Researcher: The target is an Activator of Hsp90 ATPase 1 family protein from Pseudomonadota: MSTADIGTLQRTATGFEGRLTRRLDHGADAVWRMLTDPQAMAQWLAPGNIELCTGGAVRIDFVDSGIVIDSRVTAFEAQRVLAYSWSSGNEPERPMRWELAPAGEGTALTLTLQIPAGEDAAKACAGFEGHLDMLAAALEGVPIKFPFERFLQARSAYNAQLAG

The starting nanobody, numbered sequentially along its chain, is: QVKLQESGGGLVQPGGSLRLSCASSVPLSVIDIMGWYRQAPGKQRELVAGIAIDGTTNYADSVKGRFTISRDDAKNTVFLQMNSLTTEDTAVYYCNAERIRARLSQDYWGQGTQVTVSS

Here is the predicted structure of the unmutated complex.
């Protein structure tokens, strides 16, 4: 794995912005199902449920850790856009936006996330690089466990982007 | 909340060995990465070694071949075996626990244990 295999991470006025992309050899309906269907989400992220409308409830439950994402959908366009905060309770908001676009016969999936100043943005982006690898594998019908070697390499690469 | 307790630090001669221990208040199975960091006077805290829940390890270049990180899940304890110590290894060593799959910024730190390498 090289630095060319990760997204971009930039400082912003209020913190950090990460942008991660995957080109997937699957149609928008299959990719969208991975983002929205509880059974599909459990294969690459965690068990959860999203009410699929603006203002809909978002609950994603990392059962083994006791950690829950509990927020609201902030933007919704079926099979194109899903946005919500990666946060719960009294935590700072961490806006997260999923976008699908055609890529030949497949789909380009883009994740954009905003991370507050003082938080470890490289760790966050590297974590989602790992989860996106799991998403790609689940689409192929061969789910994998979280790829820790990928995470460690990605975190180092994202930290290098912030230093440069 | 995860609480970490280091032990095993002390004074050792150059060329000697020490084994650090870090006891976790929770099962290691709920921690994604356990690690050891160190901070020498006047320097920034630096990674020494890490071990992920799946057994993947990583080491700083300065300690490769001399230090070994390991875990004992039954005892909720992570170890750092430090061999061939030099005066450059003198530092406070901190145990760290990371959660990466559930939240964006969850780290837990021990209070540290002093390692002094001196003739």
């Amino acid at each position: 794995m090289s630095t060319a295999d990760i997204g971009t991470l930039q400082r912003t006025a209020t913190g950090f912005e990460g942008r991660l992309t995957r080109r997937l050899d699957h149609g928008a309906d299959a990719v969208w199902r991975m983002l929205t269907d509880p059974q599909a989400m459990a294969q690459w992220l965690a068990p959860g449920n999203i009410e699929l409308c603006t203002g809909g409830a978002v609950r994603i439950d990392f059962v083994d850790s006791g950690i829950v994402i509990d927020s609201r959908v902030t933007a919704f366009e079926a099979q194109r856009v899903l946005a919500y905060s990666w946060s719960s309770g009294n935590e700072p908001e961490r806006p997260m936006r999923w976008e699908l676009a055609p890529a030949g016969e497949g789909t380009a999936l883009t994740l954009t996330l905003q991370i507050p100043a003082g938080e470890d943005a490289a760790k966050a982006c590297a974590g989602f690089e790992g989860h996106l690898d799991m998403l790609a594998a689940a689409l192929e019908g061969v789910p994998i466990k979280f790829p820790f070697e990928r995470f460690l390499q990605a975190r180092s690469a994202y930290n290098a982007q912030l230093a440069g | 909340q995860v609480k970490l307790q280091e032990s095993g630090g002390g004074l050792v001669q150059p060329g000697g060995s020490l084994r650090l221990s870090c006891a976790s208040s929770v099962p290691l199975s709920v921690i994604d990465i356990m690690g050891w960091y160190r901070q020498a006077p006047g320097k920034q805290r630096e990674l020494v070694a890490g071990i992920a829940i799946d057994g993947t390890t990583n080491y700083a270049d300065s300690v490769k071949g001399r230090f070994t990180i390991s875990r004992d899940d039954a005892k909720n304890t992570v170890f750092l075996q430090m061999n061939s110590l030099t005066t450059e290894d003198t530092a406070v060593y901190y145990c760290n626990a990371e959660r990466i799959r559930a939240r964006l910024s969850q780290d837990y730190w021990g209070q540290g244990t002093q390692v002094t390498v001196s003739s």

Modeller: Every structure and effect on binding here comes from a model's prediction and assessment of the interface, not from measurement.

Researcher: What do D32M, I53V and I100D do to the binder?

Modeller: They are predicted to be harmless but no help, so the starting design stays. Binder M32 and V53 still lie against target F148. In CDR3, I100 touches target K123, F146, F148 and F151, whereas aspartate leaves those rings, meets target I67 and forms a salt bridge with K123. That charge pair may offset the lost hydrophobic contact.

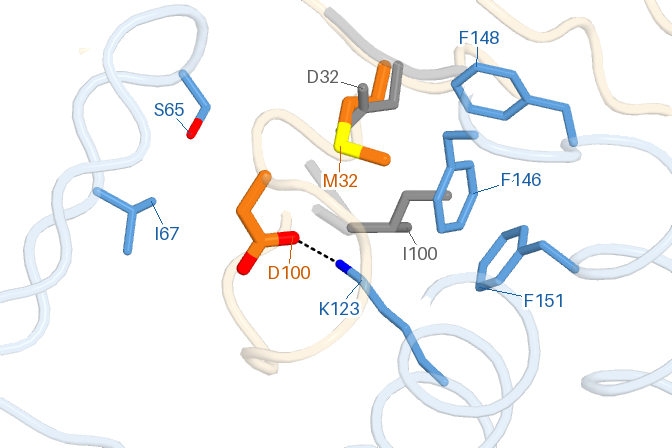
I100D and D32M, with old side chains in gray, new ones in orange, and target residues including K123 and F148 in blue. These views use one predicted model apiece and draw its polar contacts as dashes; the description keeps to bonds found in a majority of the models.

Researcher: What about D54E, I100L and R103I?

Modeller: This variant scores about level with the start and is not kept. Binder E54 stays on target F148, while L100 holds only target K123 and F151. Replacing R103 removes a salt bridge to target E91 and a like charge near R94, and the isoleucine settles against target W86, R94, A124 and F128. Gains and losses plausibly cancel.

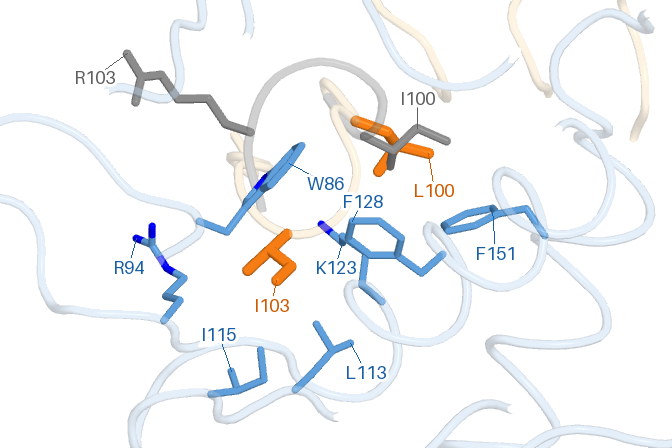
R103I and I100L with target W86, K123, F128 and F151, the old binder laid onto the new pose.

Researcher: And I100S, R101I and S105P?

Modeller: The modelled interface is about as good as before, so nothing carries forward. Binder S100 gives up the target phenylalanines, but I101 leaves target H131 and covers K123, F146 and F151, perhaps standing in for its neighbour. Binder S105 only grazes target D120, and proline there has no lasting contact.

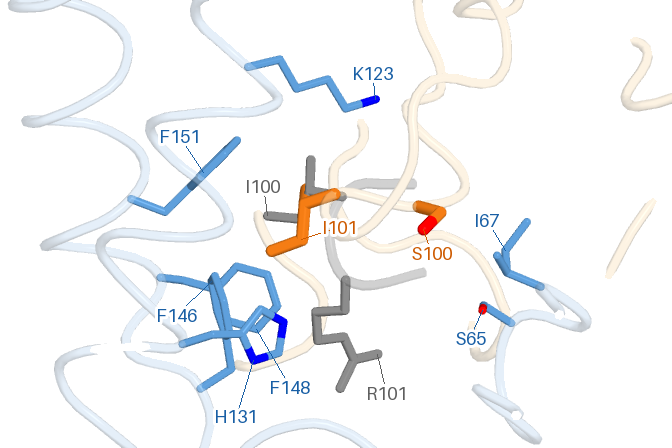
R101I and I100S with target K123, H131, F146 and F151.

Researcher: How do D32L, D54E and S105R fare?

Modeller: They are predicted to destabilize the complex greatly. In the start, binder D32 and D54 rest on target F148, and S105 is peripheral. The variant cannot be placed reliably, so contacts offer no explanation. D54E is tolerated in an earlier variant, which casts some suspicion on the other two changes.

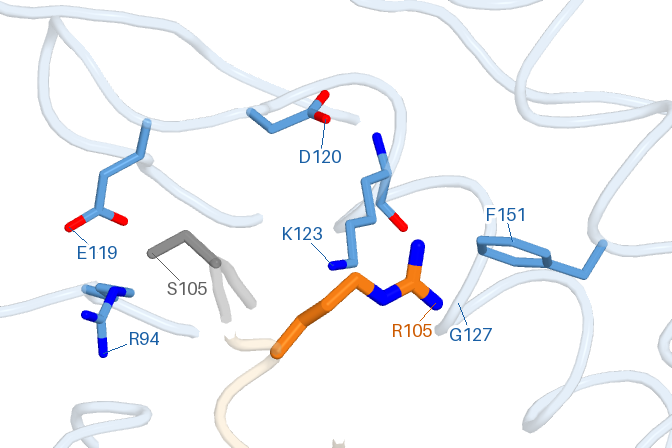
S105R with target R94, E119, D120 and K123, the variant laid onto the earlier design's pose.

Researcher: What happens with A52Q, T56R and A102G?

Modeller: The variant scores far below the start, and its position on the target is uncertain. Originally, binder A52 meets target F148, T56 meets E149, and A102 meets F62 and I67. The longer side chains might crowd CDR2, or glycine might loosen CDR3, but these effects cannot be separated.

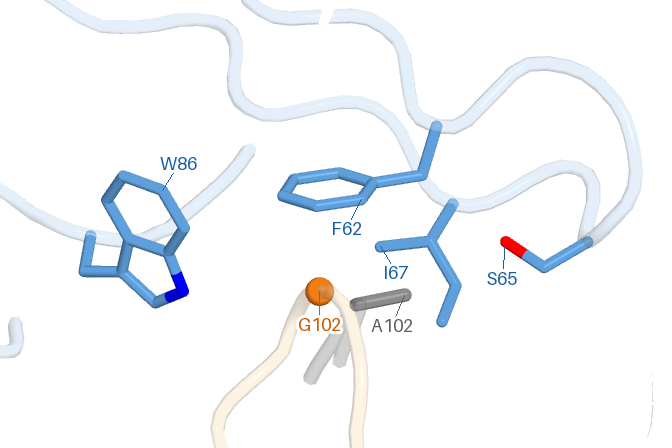
A102G with target F62, S65, I67 and W86.

Researcher: Suppose T56R comes with R103M and S105L instead?

Modeller: That is expected to hurt badly, and no dependable binding arrangement emerges. It replaces the threonine beside target E149 and the arginine paired with target E91. T56R is shared with the previous variant, making it a suspect, though it never appears alone.

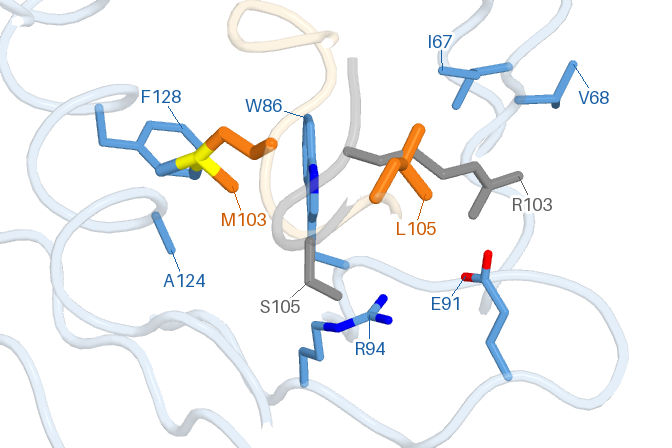
R103M and S105L with target W86, E91, R94 and F128.

Researcher: What of N58Q, E98D and R99Y?

Modeller: They make little predicted difference, and the start remains the best design so far. Binder Q58 keeps target L152, and Y99 stays against target S65 without the hydrogen bonds of R99. Binder E98 forms salt bridges with target K123 and R155, while the shorter D98 reaches only K123, and binder D107 loses its own bridge. Some of these polar links therefore seem dispensable.

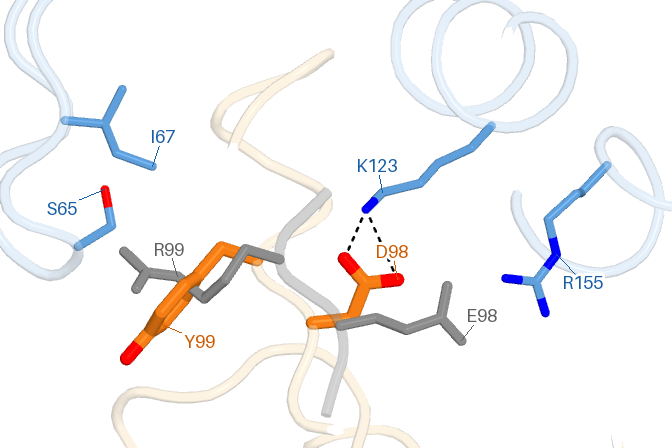
R99Y and E98D with target S65, K123 and R155.

Researcher: How about R99N, I100V and R101L?

Modeller: The modelled interface improves, making this the best design so far. Binder N99 lets go of target S65 but keeps the backbone hydrogen bond to K123, and V100 retains target F146, F148 and F151. Where R101 lies along target H131 and F146, leucine nestles among F62, W86, G127, F128 and H131. Filling that largely aromatic pocket with a nonpolar side chain may explain the gain, although the three changes come together.

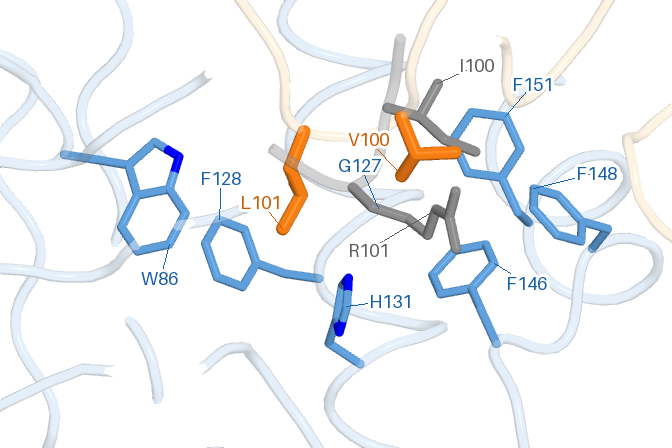
R101L and I100V with target W86, F128, H131 and F148.

Researcher: From that design, what do I33Y, D54Y and L101V do?

Modeller: They are predicted to be very harmful, leaving the binder without a trustworthy placement. Beforehand, binder I33 touches target F148 and F151, and D54 touches F148. Tyrosines may be too bulky there, and valine may be too short for the pocket that L101 occupies.

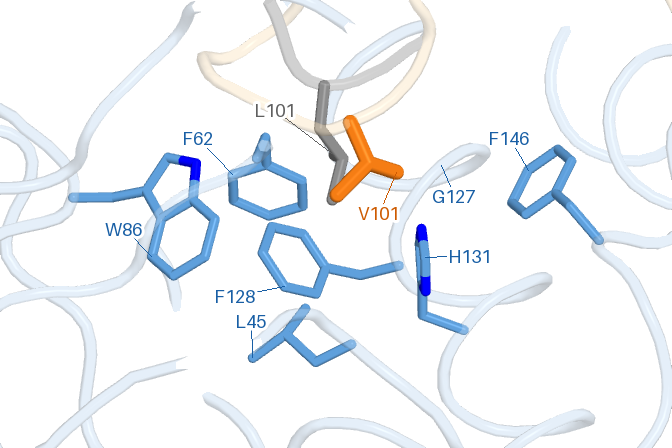
L101V with target F62, W86, F128 and H131.

Researcher: And I33Y with E98D and A102T?

Modeller: This scores below the best design so far. Binder Y33 contacts target L152 in place of F148 and F151, and N99 loses its backbone hydrogen bond to target K123. Binder D98 keeps both salt bridges and T102 stays on target I67, so the lost ring contacts at position 33 are a plausible cause.

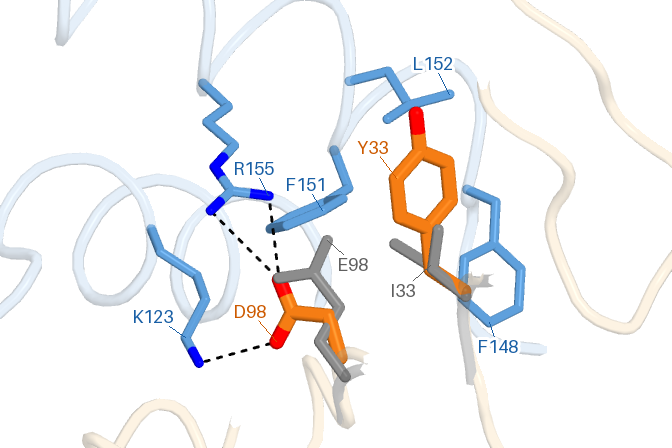
E98D and I33Y with target K123, F151, L152 and R155.

Researcher: What comes of E98I, A102P and S105M?

Modeller: They are expected neither to help nor to hurt, and are not adopted. The binder shifts, with I98 trading salt bridges for contact with target F151. Binder P102 moves from target I67 to W86, F128 and H131, as L101 loses target G127 and F128. Binder M105 leaves target E119 and makes a backbone hydrogen bond to K123. The new contacts apparently compensate for the old.

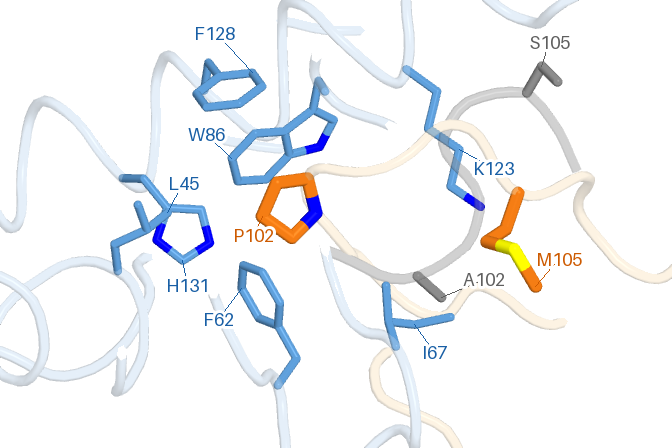
A102P and S105M with target W86, K123, F128 and H131, the old binder laid onto the new pose.

Researcher: What about A52Y, T56V and N58Q, all in CDR2?

Modeller: The modelled interface deteriorates. Binder Y52 adds target F151 to its contact with F148, V56 stays on target E149, and Q58 stays on target L152. Binder V30 even gains target D64, so the contacts do not explain the decline.

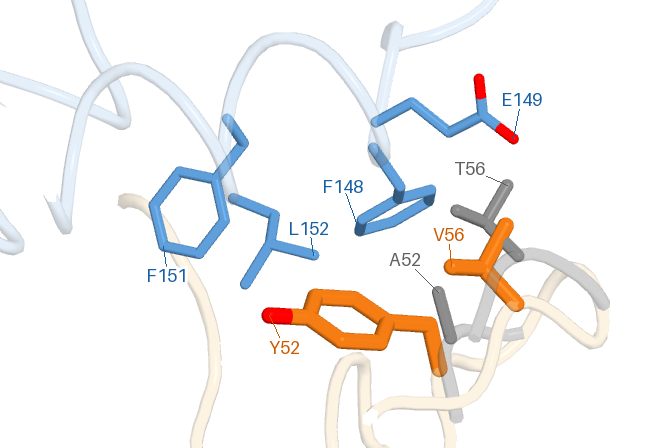
A52Y and T56V with target F148, E149, F151 and L152.

Researcher: How do I33D, D54V and L101W turn out?

Modeller: They are predicted to destabilize the complex severely, with no clear docking position. Aspartate puts a charge where binder I33 meets target phenylalanines, valine replaces binder D54 beside target F148, and tryptophan may overfill the pocket that holds leucine. Any of these could contribute.

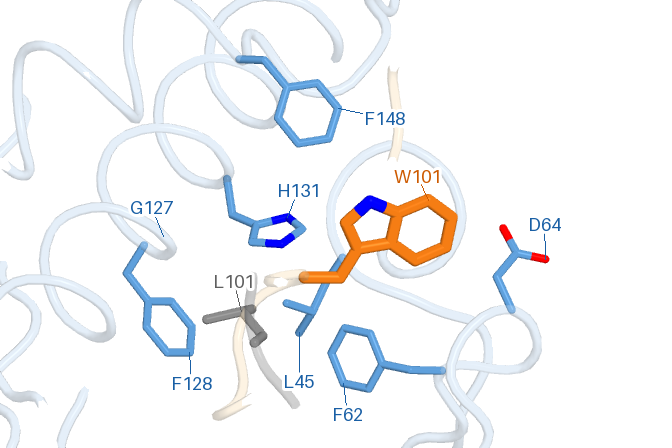
L101W with target F62, G127, F128 and H131.

Researcher: And I33A, L104I and S105G?

Modeller: That variant scores far below the best design so far. Binder position 33 loses target F148 and F151, 104 loses target A124, and 105 loses target E119, and none finds a stable new partner. Alanine probably lacks the reach of isoleucine, though the CDR3 changes may matter as much.

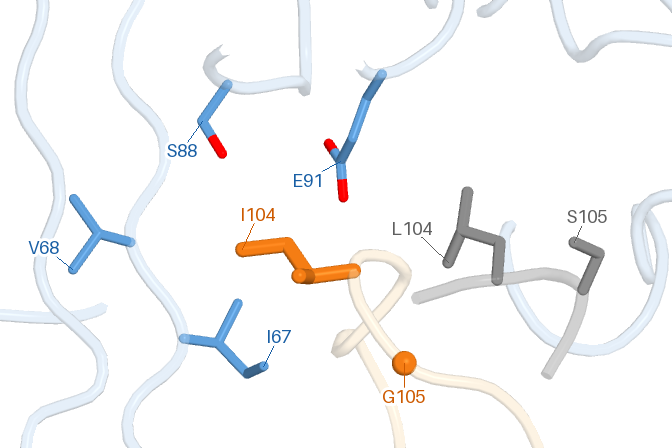
L104I and S105G with target I67, V68, S88 and E91, the old binder laid onto the new pose.

Researcher: What do A52S, L101R and R103M give?

Modeller: They are predicted to stabilize the complex, and this becomes the best design so far. Binder S52 stays against target F148. The restored R101 lies on target F146 and F148, with a backbone hydrogen bond to H131. Binder M103 leaves target I67 for W86, A124, G127, F128 and H131, largely the pocket that leucine vacates. Binder A102 also gains a backbone hydrogen bond to target W86.

Flexible, nonpolar methionine may fill the pocket while freeing position 101 to cover nearby rings. Context seems to matter, since R103M with T56R and S105L fares badly, and the variant containing R103I only breaks even.

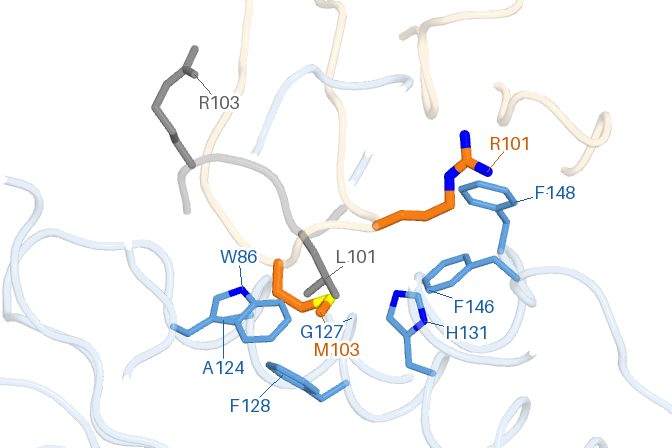
L101R and R103M with target W86, F128, H131 and F146.

Researcher: Building on that, what about T56S, R101M and S105A?

Modeller: They are expected to hurt greatly. Binder S56 now only brushes target E149, M101 keeps the contacts of arginine, and position 105 stays marginal. Binder Q106 loses its hydrogen bond to the backbone of target S65, and E98 no longer presses against target K123. These modest differences do not readily explain so large a drop.

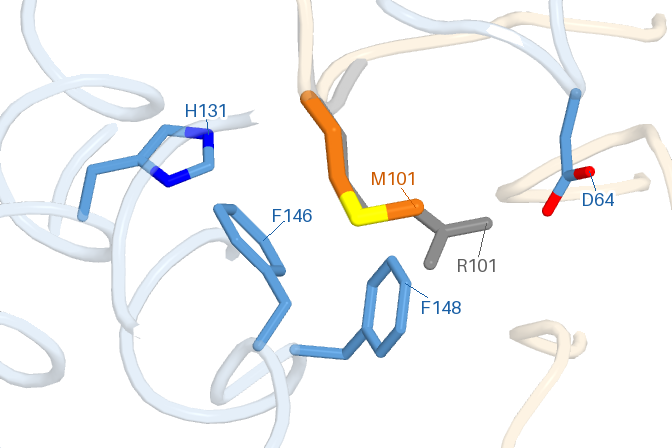
R101M with target D64, H131, F146 and F148.

Researcher: And I33Q, T56D and N58E?

Modeller: The modelled interface deteriorates sharply. Binder Q33 loses target F151, and D56 sets a negative charge beside target E149, where threonine is neutral. Binder E58 keeps target L152. Repulsion and lost hydrophobic contact probably outweigh a new salt bridge between binder D54 and target K145.

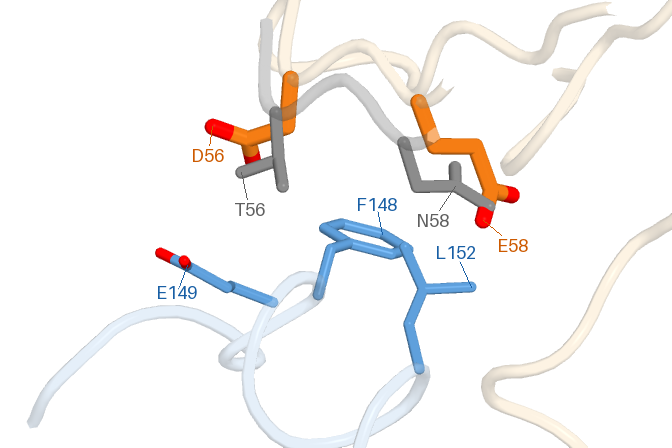
T56D and N58E with target F148, E149 and L152.

Researcher: Which design is best overall?

Modeller: The one carrying A52S, R99N, I100V and R103M, with position 101 back at arginine. It scores far above the start, and its interface is predicted with confidence: QVKLQESGGGLVQPGGSLRLSCASSVPLSVIDIMGWYRQAPGKQRELVAGISIDGTTNYADSVKGRFTISRDDAKNTVFLQMNSLTTEDTAVYYCNAENVRAMLSQDYWGQGTQVTVSS

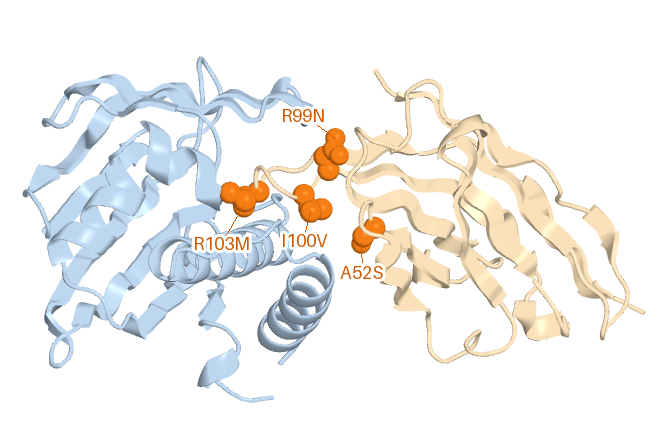
The whole final complex, with the target pale blue, the binder pale orange, and side chains that differ from the start as orange spheres.

Researcher: What does this target want from a binder?

Modeller: The predictions favor a medium-sized nonpolar side chain in the target pocket of W86, G127, F128 and H131, supplied by binder L101 or, in the best design, M103. They also favor covering target F146, F148 and F151, here with aliphatic I33 and V100 and the long side chain of R101. Small binder residues suit position 52 against target F148 and position 102 beside target F62 and I67. Acidic binder E98 and D107 complement target K123, with E98 also reaching R155, though these bridges appear replaceable.

The predictions also favor keeping binder I33 and T56, since every variant replacing either scores lower, albeit always alongside other changes. On the same qualified evidence, they argue against a charge at binder position 56, a large residue at 52, valine or tryptophan at 101, and glycine at 102 or 105.